# Changing a minibinder against a lipocalin-like protein

The target is a lipocalin-like domain-containing protein from Flavobacteriaceae.

Target sequence: MTHKLLYCLFCVLLVSCGSEDPETMIPYLEGYWEIKEVTLDDGSVKEFRVNTTIDYIEVTDREGFRKKLQPNLDGSFRTSNLVEYFKITVSEDSLQMHYATPYDEWTETVIHAEDSLIQVLNHDGKMYTYKKFRTFSSMQEKP

Starting binder: MIVEELIDKLVESGMTKKDLKELIKKAYEKLKEKNPELALFFESFGFGGHASIEQQVEFLYNNVDNFSKDEDEKKEKFLKLLEEVLQ

The two are predicted to dock like this:
Amino acid sequence: MTHKLLYCLFCVLLVSCGSEDPETMIPYLEGYWEIKEVTLDDGSVKEFRVNTTIDYIEVTDREGFRKKLQPNLDGSFRTSNLVEYFKITVSEDSLQMHYATPYDEWTETVIHAEDSLIQVLNHDGKMYTYKKFRTFSSMQEKP
Amino acid sequence: MIVEELIDKLVESGMTKKDLKELIKKAYEKLKEKNPELALFFESFGFGGHASIEQQVEFLYNNVDNFSKDEDEKKEKFLKLLEEVLQ
Repeated sequence: MTHKLLYCLFCVLLVSCGSEDPETMIPYLEGYWEIKEVTLDDGSVKEFRVNTTIDYIEVTDREGFRKKLQPNLDGSFRTSNLVEYFKITVSEDSLQMHYATPYDEWTETVIHAEDSLIQVLNHDGKMYTYKKFRTFSSMQEKP
Repeated sequence: MIVEELIDKLVESGMTKKDLKELIKKAYEKLKEKNPELALFFESFGFGGHASIEQQVEFLYNNVDNFSKDEDEKKEKFLKLLEEVLQ
């Protein structure tokens, strides 16, 4: 009798420990992000300590875009007219970002997202970990 | 925009999306052979999975020669890289 109750409790604990509602991750996606590391298929890790590229993400409802920015020493950014638009799908167990541009399309799965860190799994099996890019003047770019 | 102009002309000549991705992959590998230290720099931008092909083309164009500030020199070196790959 107690084994069935113990299995039920164990299953509940596993779901609770391994499950965060994917929809709760959406608000954390927007912002300025720089790559921290890439985890390869074999589990090895490449670290990025100094980056010249920042990923900027905006999200409105279930849509958004990503732009690549290059920071200047004065806190402003260089960027181009290129924009990577995406649509978000949320399932019971996953949050996916479906990117589409005129000549490309791909999907990234959000594994984890919090205020200062996001992790995405690309379809190539690599996991990209980004840290929040922090600047005192990110809102004060000069023309 | 050089990036949009280049891609449009390649598509007009019959290049598929797959052909474009392969061209850019080969161009990146050629540049990386000459400068292996660039691998992390390009990977941090998104080569290999987290940048669109358009973003990769633009980034490759802007980084074909880190010492040149002349747009005509950058264009010439970028086109030379593509010619080496297309031959």

All structures and outcomes here are computed predictions, and none has been checked by experiment.

## K17->L, L20->N, E54->W, Q55->M

Problem: How do these changes affect the starting binder, the first template?

Solution: The mutant is predicted to bind far worse, with no reliable pose. In the template, binder E54 hydrogen-bonds to target T101 and the Y103 backbone. Bulky tryptophan probably cannot replace it, though the other changes may share the blame.

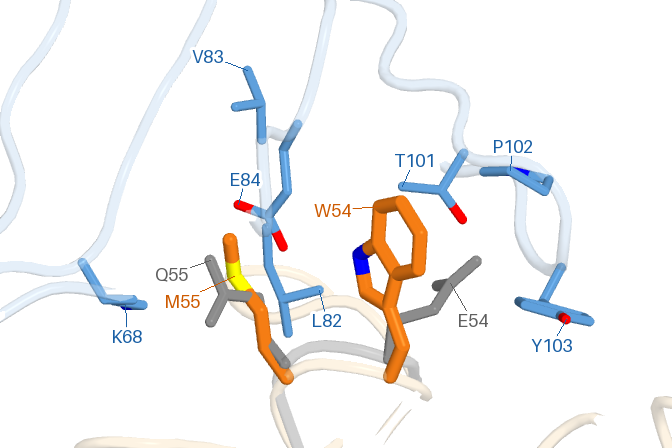
E54->W and Q55->M (old side chains gray, new orange) near target K68, L82, T101 and Y103 (blue). In every panel, a dashed line is a polar contact in that particular model; the text counts only contacts that most of the models share.

## I7->A, A51->L, Q55->E, N62->D

Problem: What comes of adding two acids and resizing two nonpolar residues?

Solution: This is expected to reduce affinity. Binder E55 gains a salt bridge with target K68 but sits near target E84, where repulsion may cancel the gain. Binder D8 also loses its hydrogen bond to target Y103.

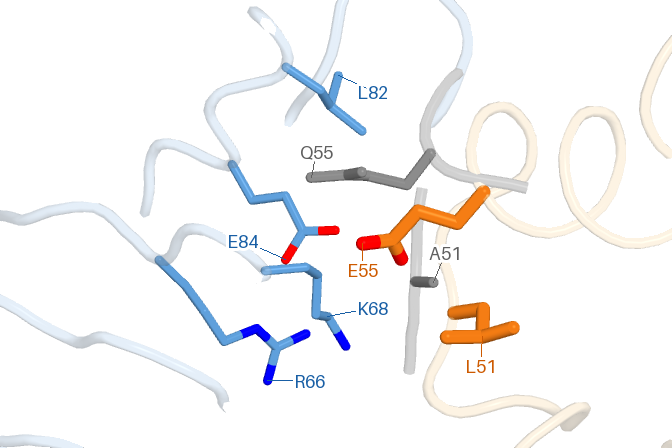
Q55->E and A51->L beside target R66, K68, L82 and E84.

## E4->F, I7->L, L40->V, Q55->N

Problem: How does a new aromatic ring fare alongside three conservative changes?

Solution: The mutant is expected to be a stronger binder and becomes the template. Binder E4 had no stable contact, whereas F4 rests against target L82 and Y103. The shorter binder N55 hydrogen-bonds to target E84, which glutamine only lay against. Either gain could contribute.

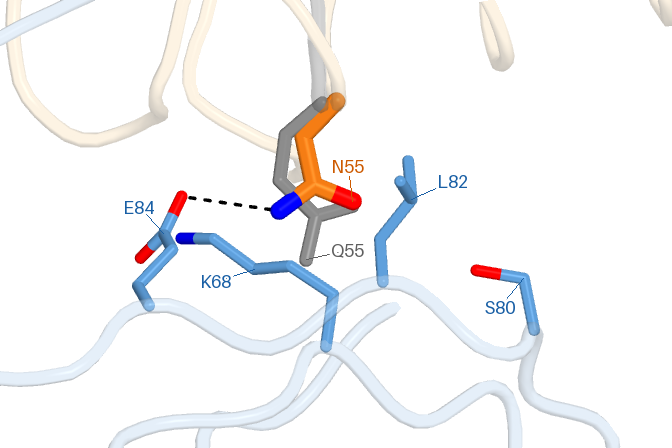
Q55->N among target K68, S80, L82 and E84.

## L7->V, K17->Y, G48->S, A51->P

Problem: What if two loop changes accompany two helix changes?

Solution: The set is computed to be unfavorable. Binder G48 made backbone hydrogen bonds to target K126 and Y128. Serine loses them, and neighboring G49 and H50 lose backbone bonds too, suggesting that the binder's loop is distorted.

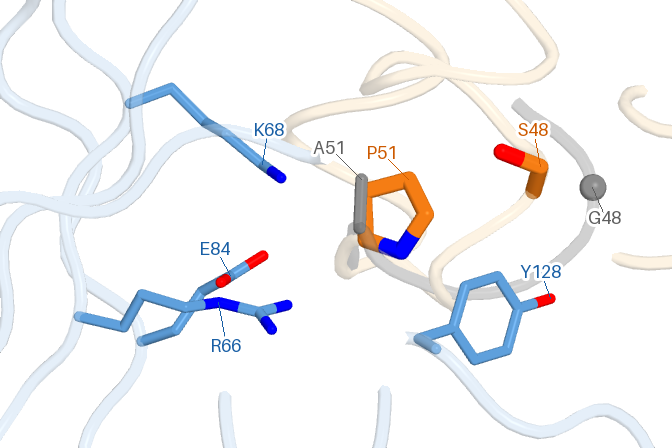
G48->S and A51->P near target R66, K68, E84 and Y128.

## F41->L, F45->Y

Problem: What follows from replacing two phenylalanines in helix 3?

Solution: The pair is expected to enhance affinity and is carried forward. Binder L41 still meets target T52, while binder Y45 still lies against target T53 and K68. These unchanged contacts do not explain the gain.

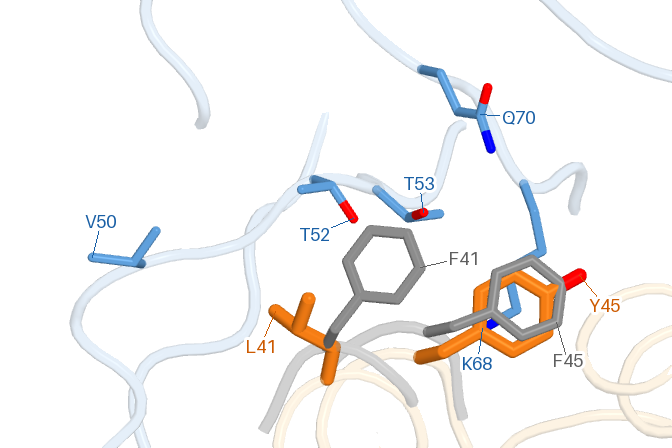
F41->L and F45->Y beside target V50, T52, T53 and K68.

## D8->V, K17->Q, S44->Y, E54->I

Problem: How does the binder respond to losing three charges and gaining a tyrosine?

Solution: It is expected to be a far weaker binder, and no dependable pose emerges. Valine and isoleucine cannot make the side-chain hydrogen bonds that binder D8 and E54 formed around target Y103. Binder Y44 might also crowd target F48.

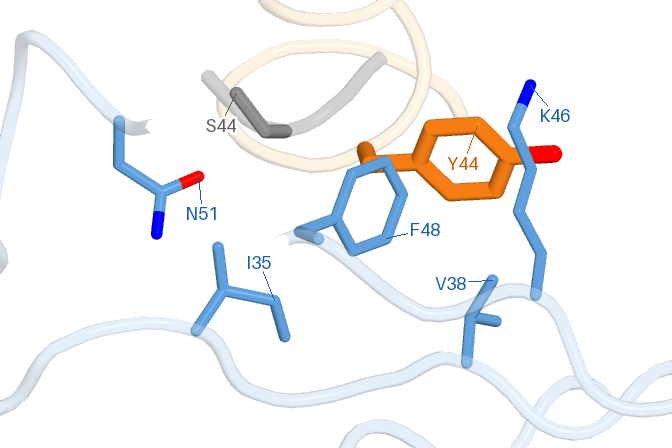
S44->Y, laid onto the template's pose, near target K46, F48 and N51.

## K17->S, F47->W

Problem: What do a smaller helix residue and a larger loop ring do?

Solution: Predicted affinity is about the same, so the template stays. Binder S17 and W47, at positions that only grazed the target, gain hydrogen bonds to target Y103 and K126 respectively. Bonds lost by binder I53 and E54 may offset them.

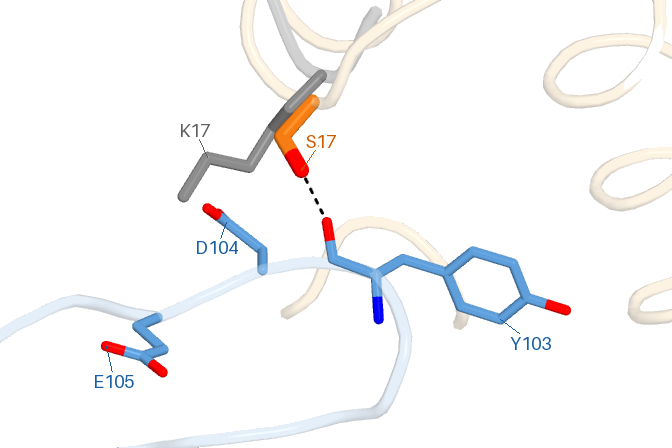
K17->S beside target Y103, D104 and E105.

## Y45->W, E58->L

Problem: Does making these two positions more hydrophobic matter?

Solution: The pair is computed to be roughly neutral and is not kept. Binder W45 preserves tyrosine's contacts. Binder L58 gives up a hydrogen bond to target S80 but stays against target L82, so that bond may be dispensable here.

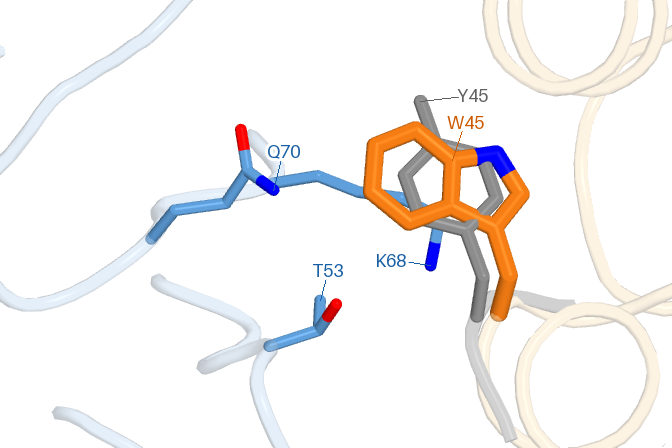
Y45->W near target T53, K68 and Q70.

## F42->Y, Y45->F, A51->P, N55->Q

Problem: What happens when two reversions join a new tyrosine and a loop proline?

Solution: The mutant is predicted to bind worse, and its pose shifts. Binder residue 45 leaves target T53 and K68 for T52, and binder Q55 lacks asparagine's hydrogen bond to target E84. No single change can be blamed.

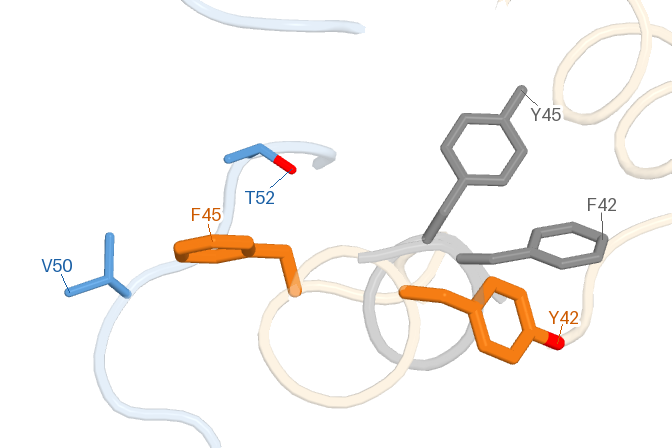
Y45->F and F42->Y near target V50 and T52, with the old binder laid onto the new pose.

## N66->P, S68->T

Problem: What is the effect of changing a loop away from the interface?

Solution: The mutant is predicted to bind better and becomes the template. Neither position holds a target contact before or after, although binder K17 now meets target D104. Proline may stiffen the loop, but the contacts give no clear explanation.

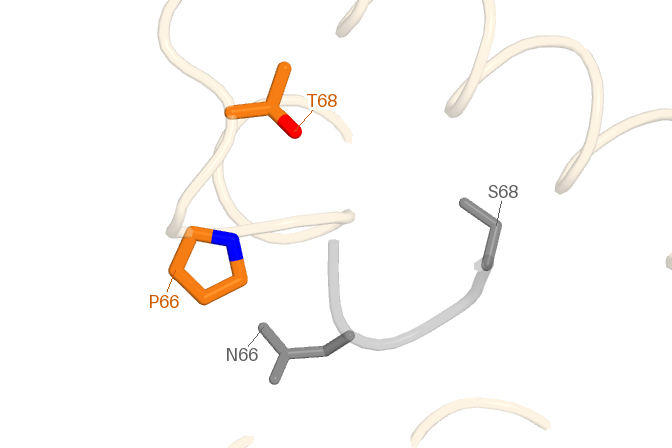
N66->P and S68->T, with the old binder laid onto the new pose and no target residue close enough to draw.

## V40->I, S52->D

Problem: How do a longer branched residue and a loop aspartate fare?

Solution: They are expected to reduce affinity greatly. Binder S52 hydrogen-bonded to target E84 through both side chain and backbone. Aspartate keeps only the backbone bond and probably repels that acid. Binder residue 40 also loses contact with target F48.

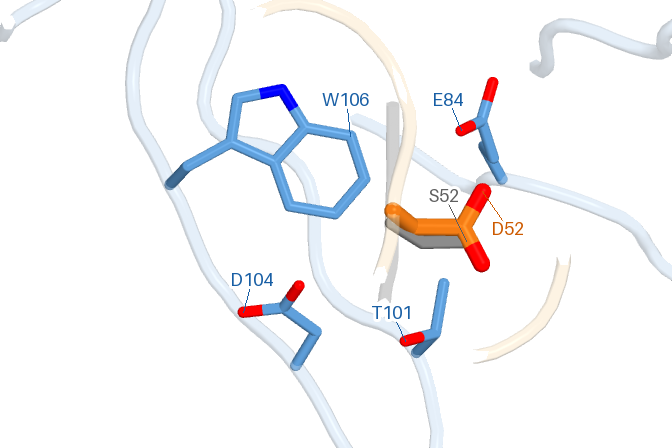
S52->D among target E84, T101, D104 and W106.

## F4->E, V40->E, F47->D, A51->L

Problem: What if three hydrophobic residues become acids and a loop alanine grows?

Solution: This is computed to be highly unfavorable. Binder E4 only brushes target L82 and Y103, and binder E40 leaves target F48, plausibly because charges suit these hydrophobic patches poorly. Binder H50 also loses its hydrogen bonds to target E108 and Y130.

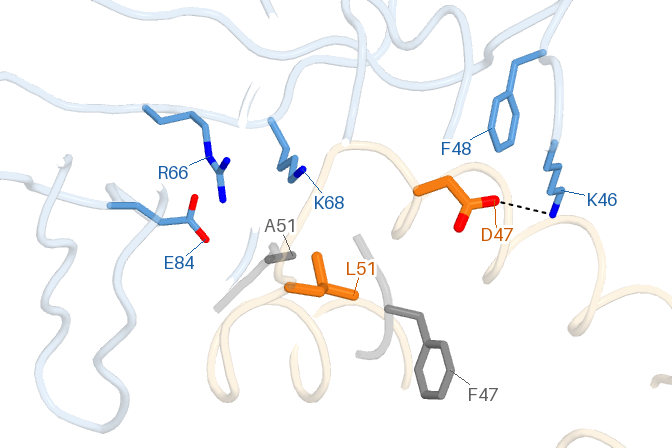
A51->L and F47->D near target K46, F48, R66, K68 and E84.

## L41->F, G48->H

Problem: What does restoring F41 do when the loop also gains a histidine?

Solution: A weaker binder is expected. Binder F41 meets target T52 more closely than leucine, and binder H48 skims target N122 and D124. The contacts do not explain the decline; the loop may need glycine's flexibility.

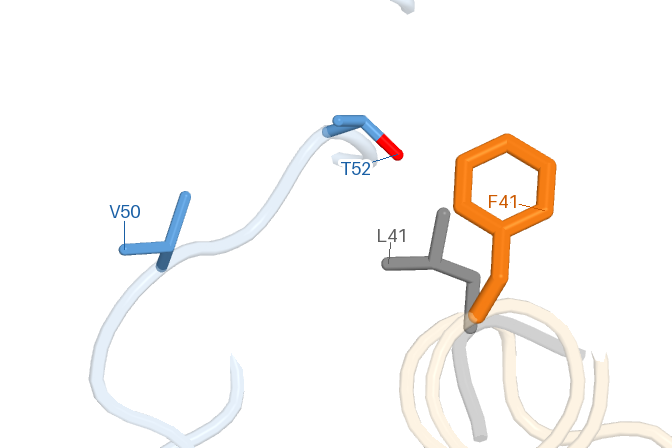
L41->F beside target V50 and T52.

## F4->Y, G48->A

Problem: How much difference do one hydroxyl and one methyl make?

Solution: The mutant is predicted to bind worse. Binder Y4 keeps phenylalanine's partners, but binder V40 leaves target F48 and binder Y45 loses its backbone bond to target K68. Replacing G48 is again a suspect, though it is not isolated.

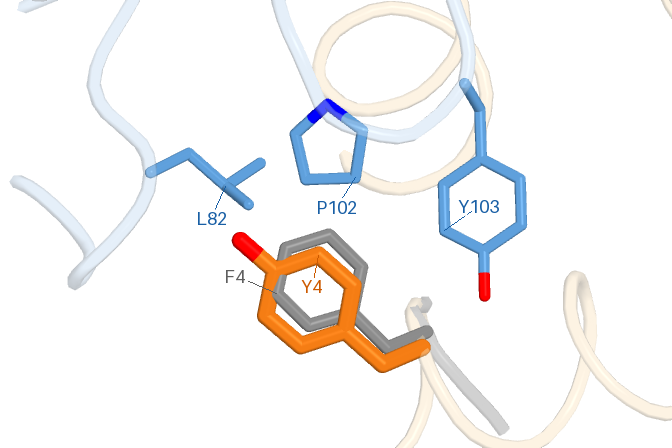
F4->Y against target L82, P102 and Y103.

## L7->Y, H50->F

Problem: What results from a tyrosine in helix 1 and a phenylalanine in the loop?

Solution: The changes are expected to reduce affinity. Binder F50 still lies against target E108 and Y128 but cannot make histidine's hydrogen bonds to target E108 and Y130. Binder Y7 stays on target Y103 while its neighbors lose contacts, perhaps through crowding.

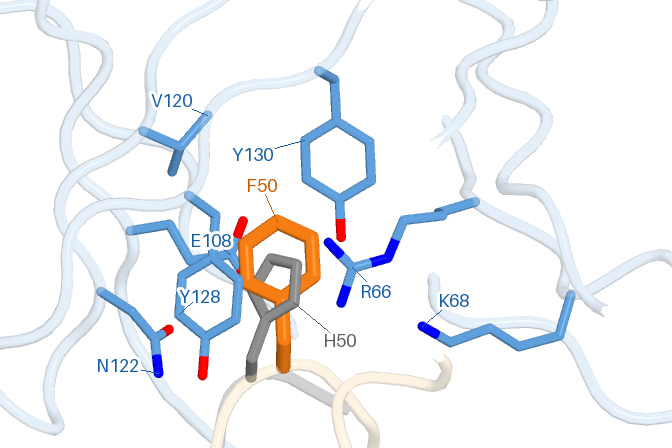
H50->F among target E108, V120, N122, Y128 and Y130.

## G49->E, N55->R

Problem: How does the interface take a new acid and a new base?

Solution: The pair is computed to be unfavorable. Binder R55 trades the hydrogen bond with target E84 for bonds to target S80 and the L82 backbone. Binder E49 keeps its backbone bond to target N122. The trade, or the loss of glycine, may be costly.

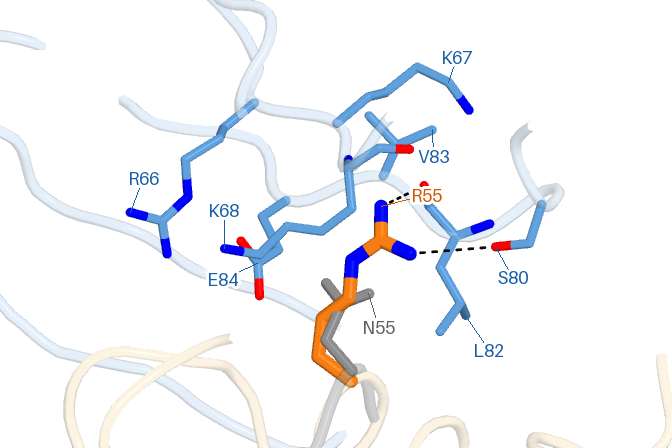
N55->R near target K68, S80, L82 and E84.

## D8->P, L41->F, E43->M, H50->Q

Problem: What do these changes across two helices and the loop add up to?

Solution: The mutant is expected to be a weaker binder. Binder P8 loses the hydrogen bond to target Y103, M43 the salt bridge to target K46, and Q50 the hydrogen bond to target E108. Any of these could matter, and proline may also disturb helix 1.

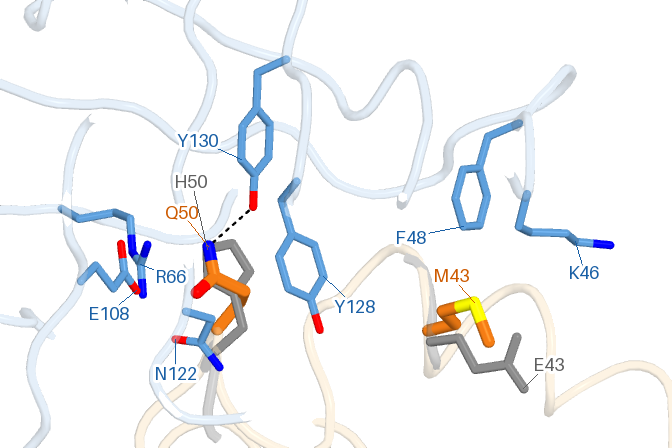
H50->Q and E43->M near target K46, F48, E108 and Y130.

## V11->I, E58->D

Problem: What happens when one side chain gains a carbon and another loses one?

Solution: Binding is predicted to be worse. Binder I11 remains on target Y103, but binder I53 loses that contact. Binder D58 lacks the hydrogen bond to target S80, yet so did L58 in a neutral mutant, so that loss alone is a doubtful explanation.

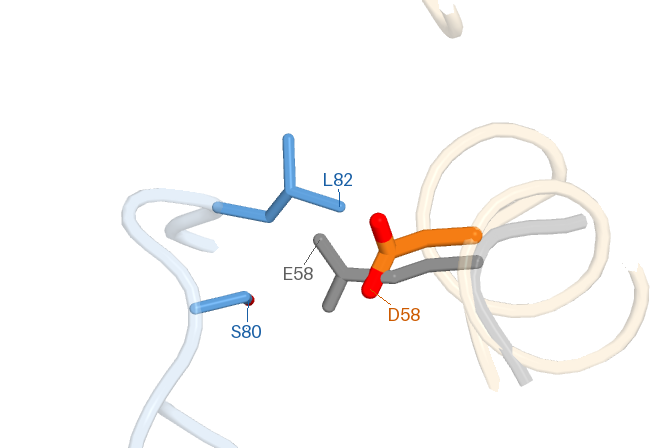
E58->D beside target S80 and L82.

## What the target wants from a binder

The best design carries E4->F, I7->L, L40->V, F41->L, F45->Y, Q55->N, N66->P and S68->T, and is predicted to bind far better than the start.

Final binder: MIVFELLDKLVESGMTKKDLKELIKKAYEKLKEKNPELAVLFESYGFGGHASIENQVEFLYNNVDPFTKDEDEKKEKFLKLLEEVLQ

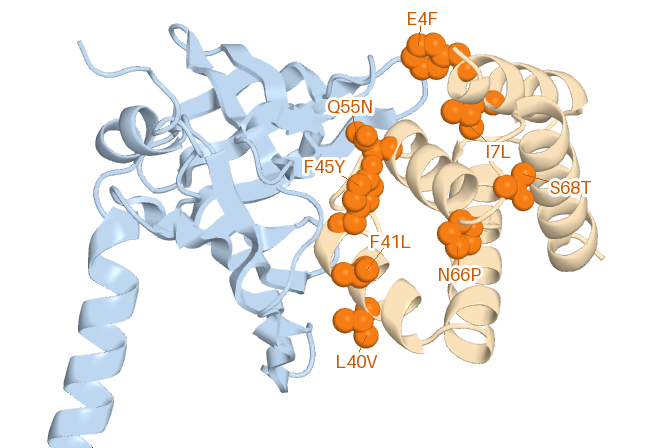
The final complex, with the target pale blue, the binder pale orange and side chains that differ from the start as orange spheres.

The predictions favor hydrophobic cover for target Y103, supplied by binder F4, L7, V11 and I53, with F4 also reaching target L82. Binder V40 covers target F48, and tyrosine or tryptophan at binder position 45 suits target T53 and K68.

They also favor well-matched polar partners: binder S52 and N55 for target E84, binder H50 for target E108 and Y130, and binder D8 and E54 around target Y103. Salt bridges join binder K21 to target D104 and binder E43 to target K46.

The predictions disfavor acids at binder positions 52 and 55 or on the hydrophobic patches, nonpolar replacements for binder E54, and larger residues at binder G48, G49 and A51. Every mutant combines changes, so these single-position preferences remain inferences.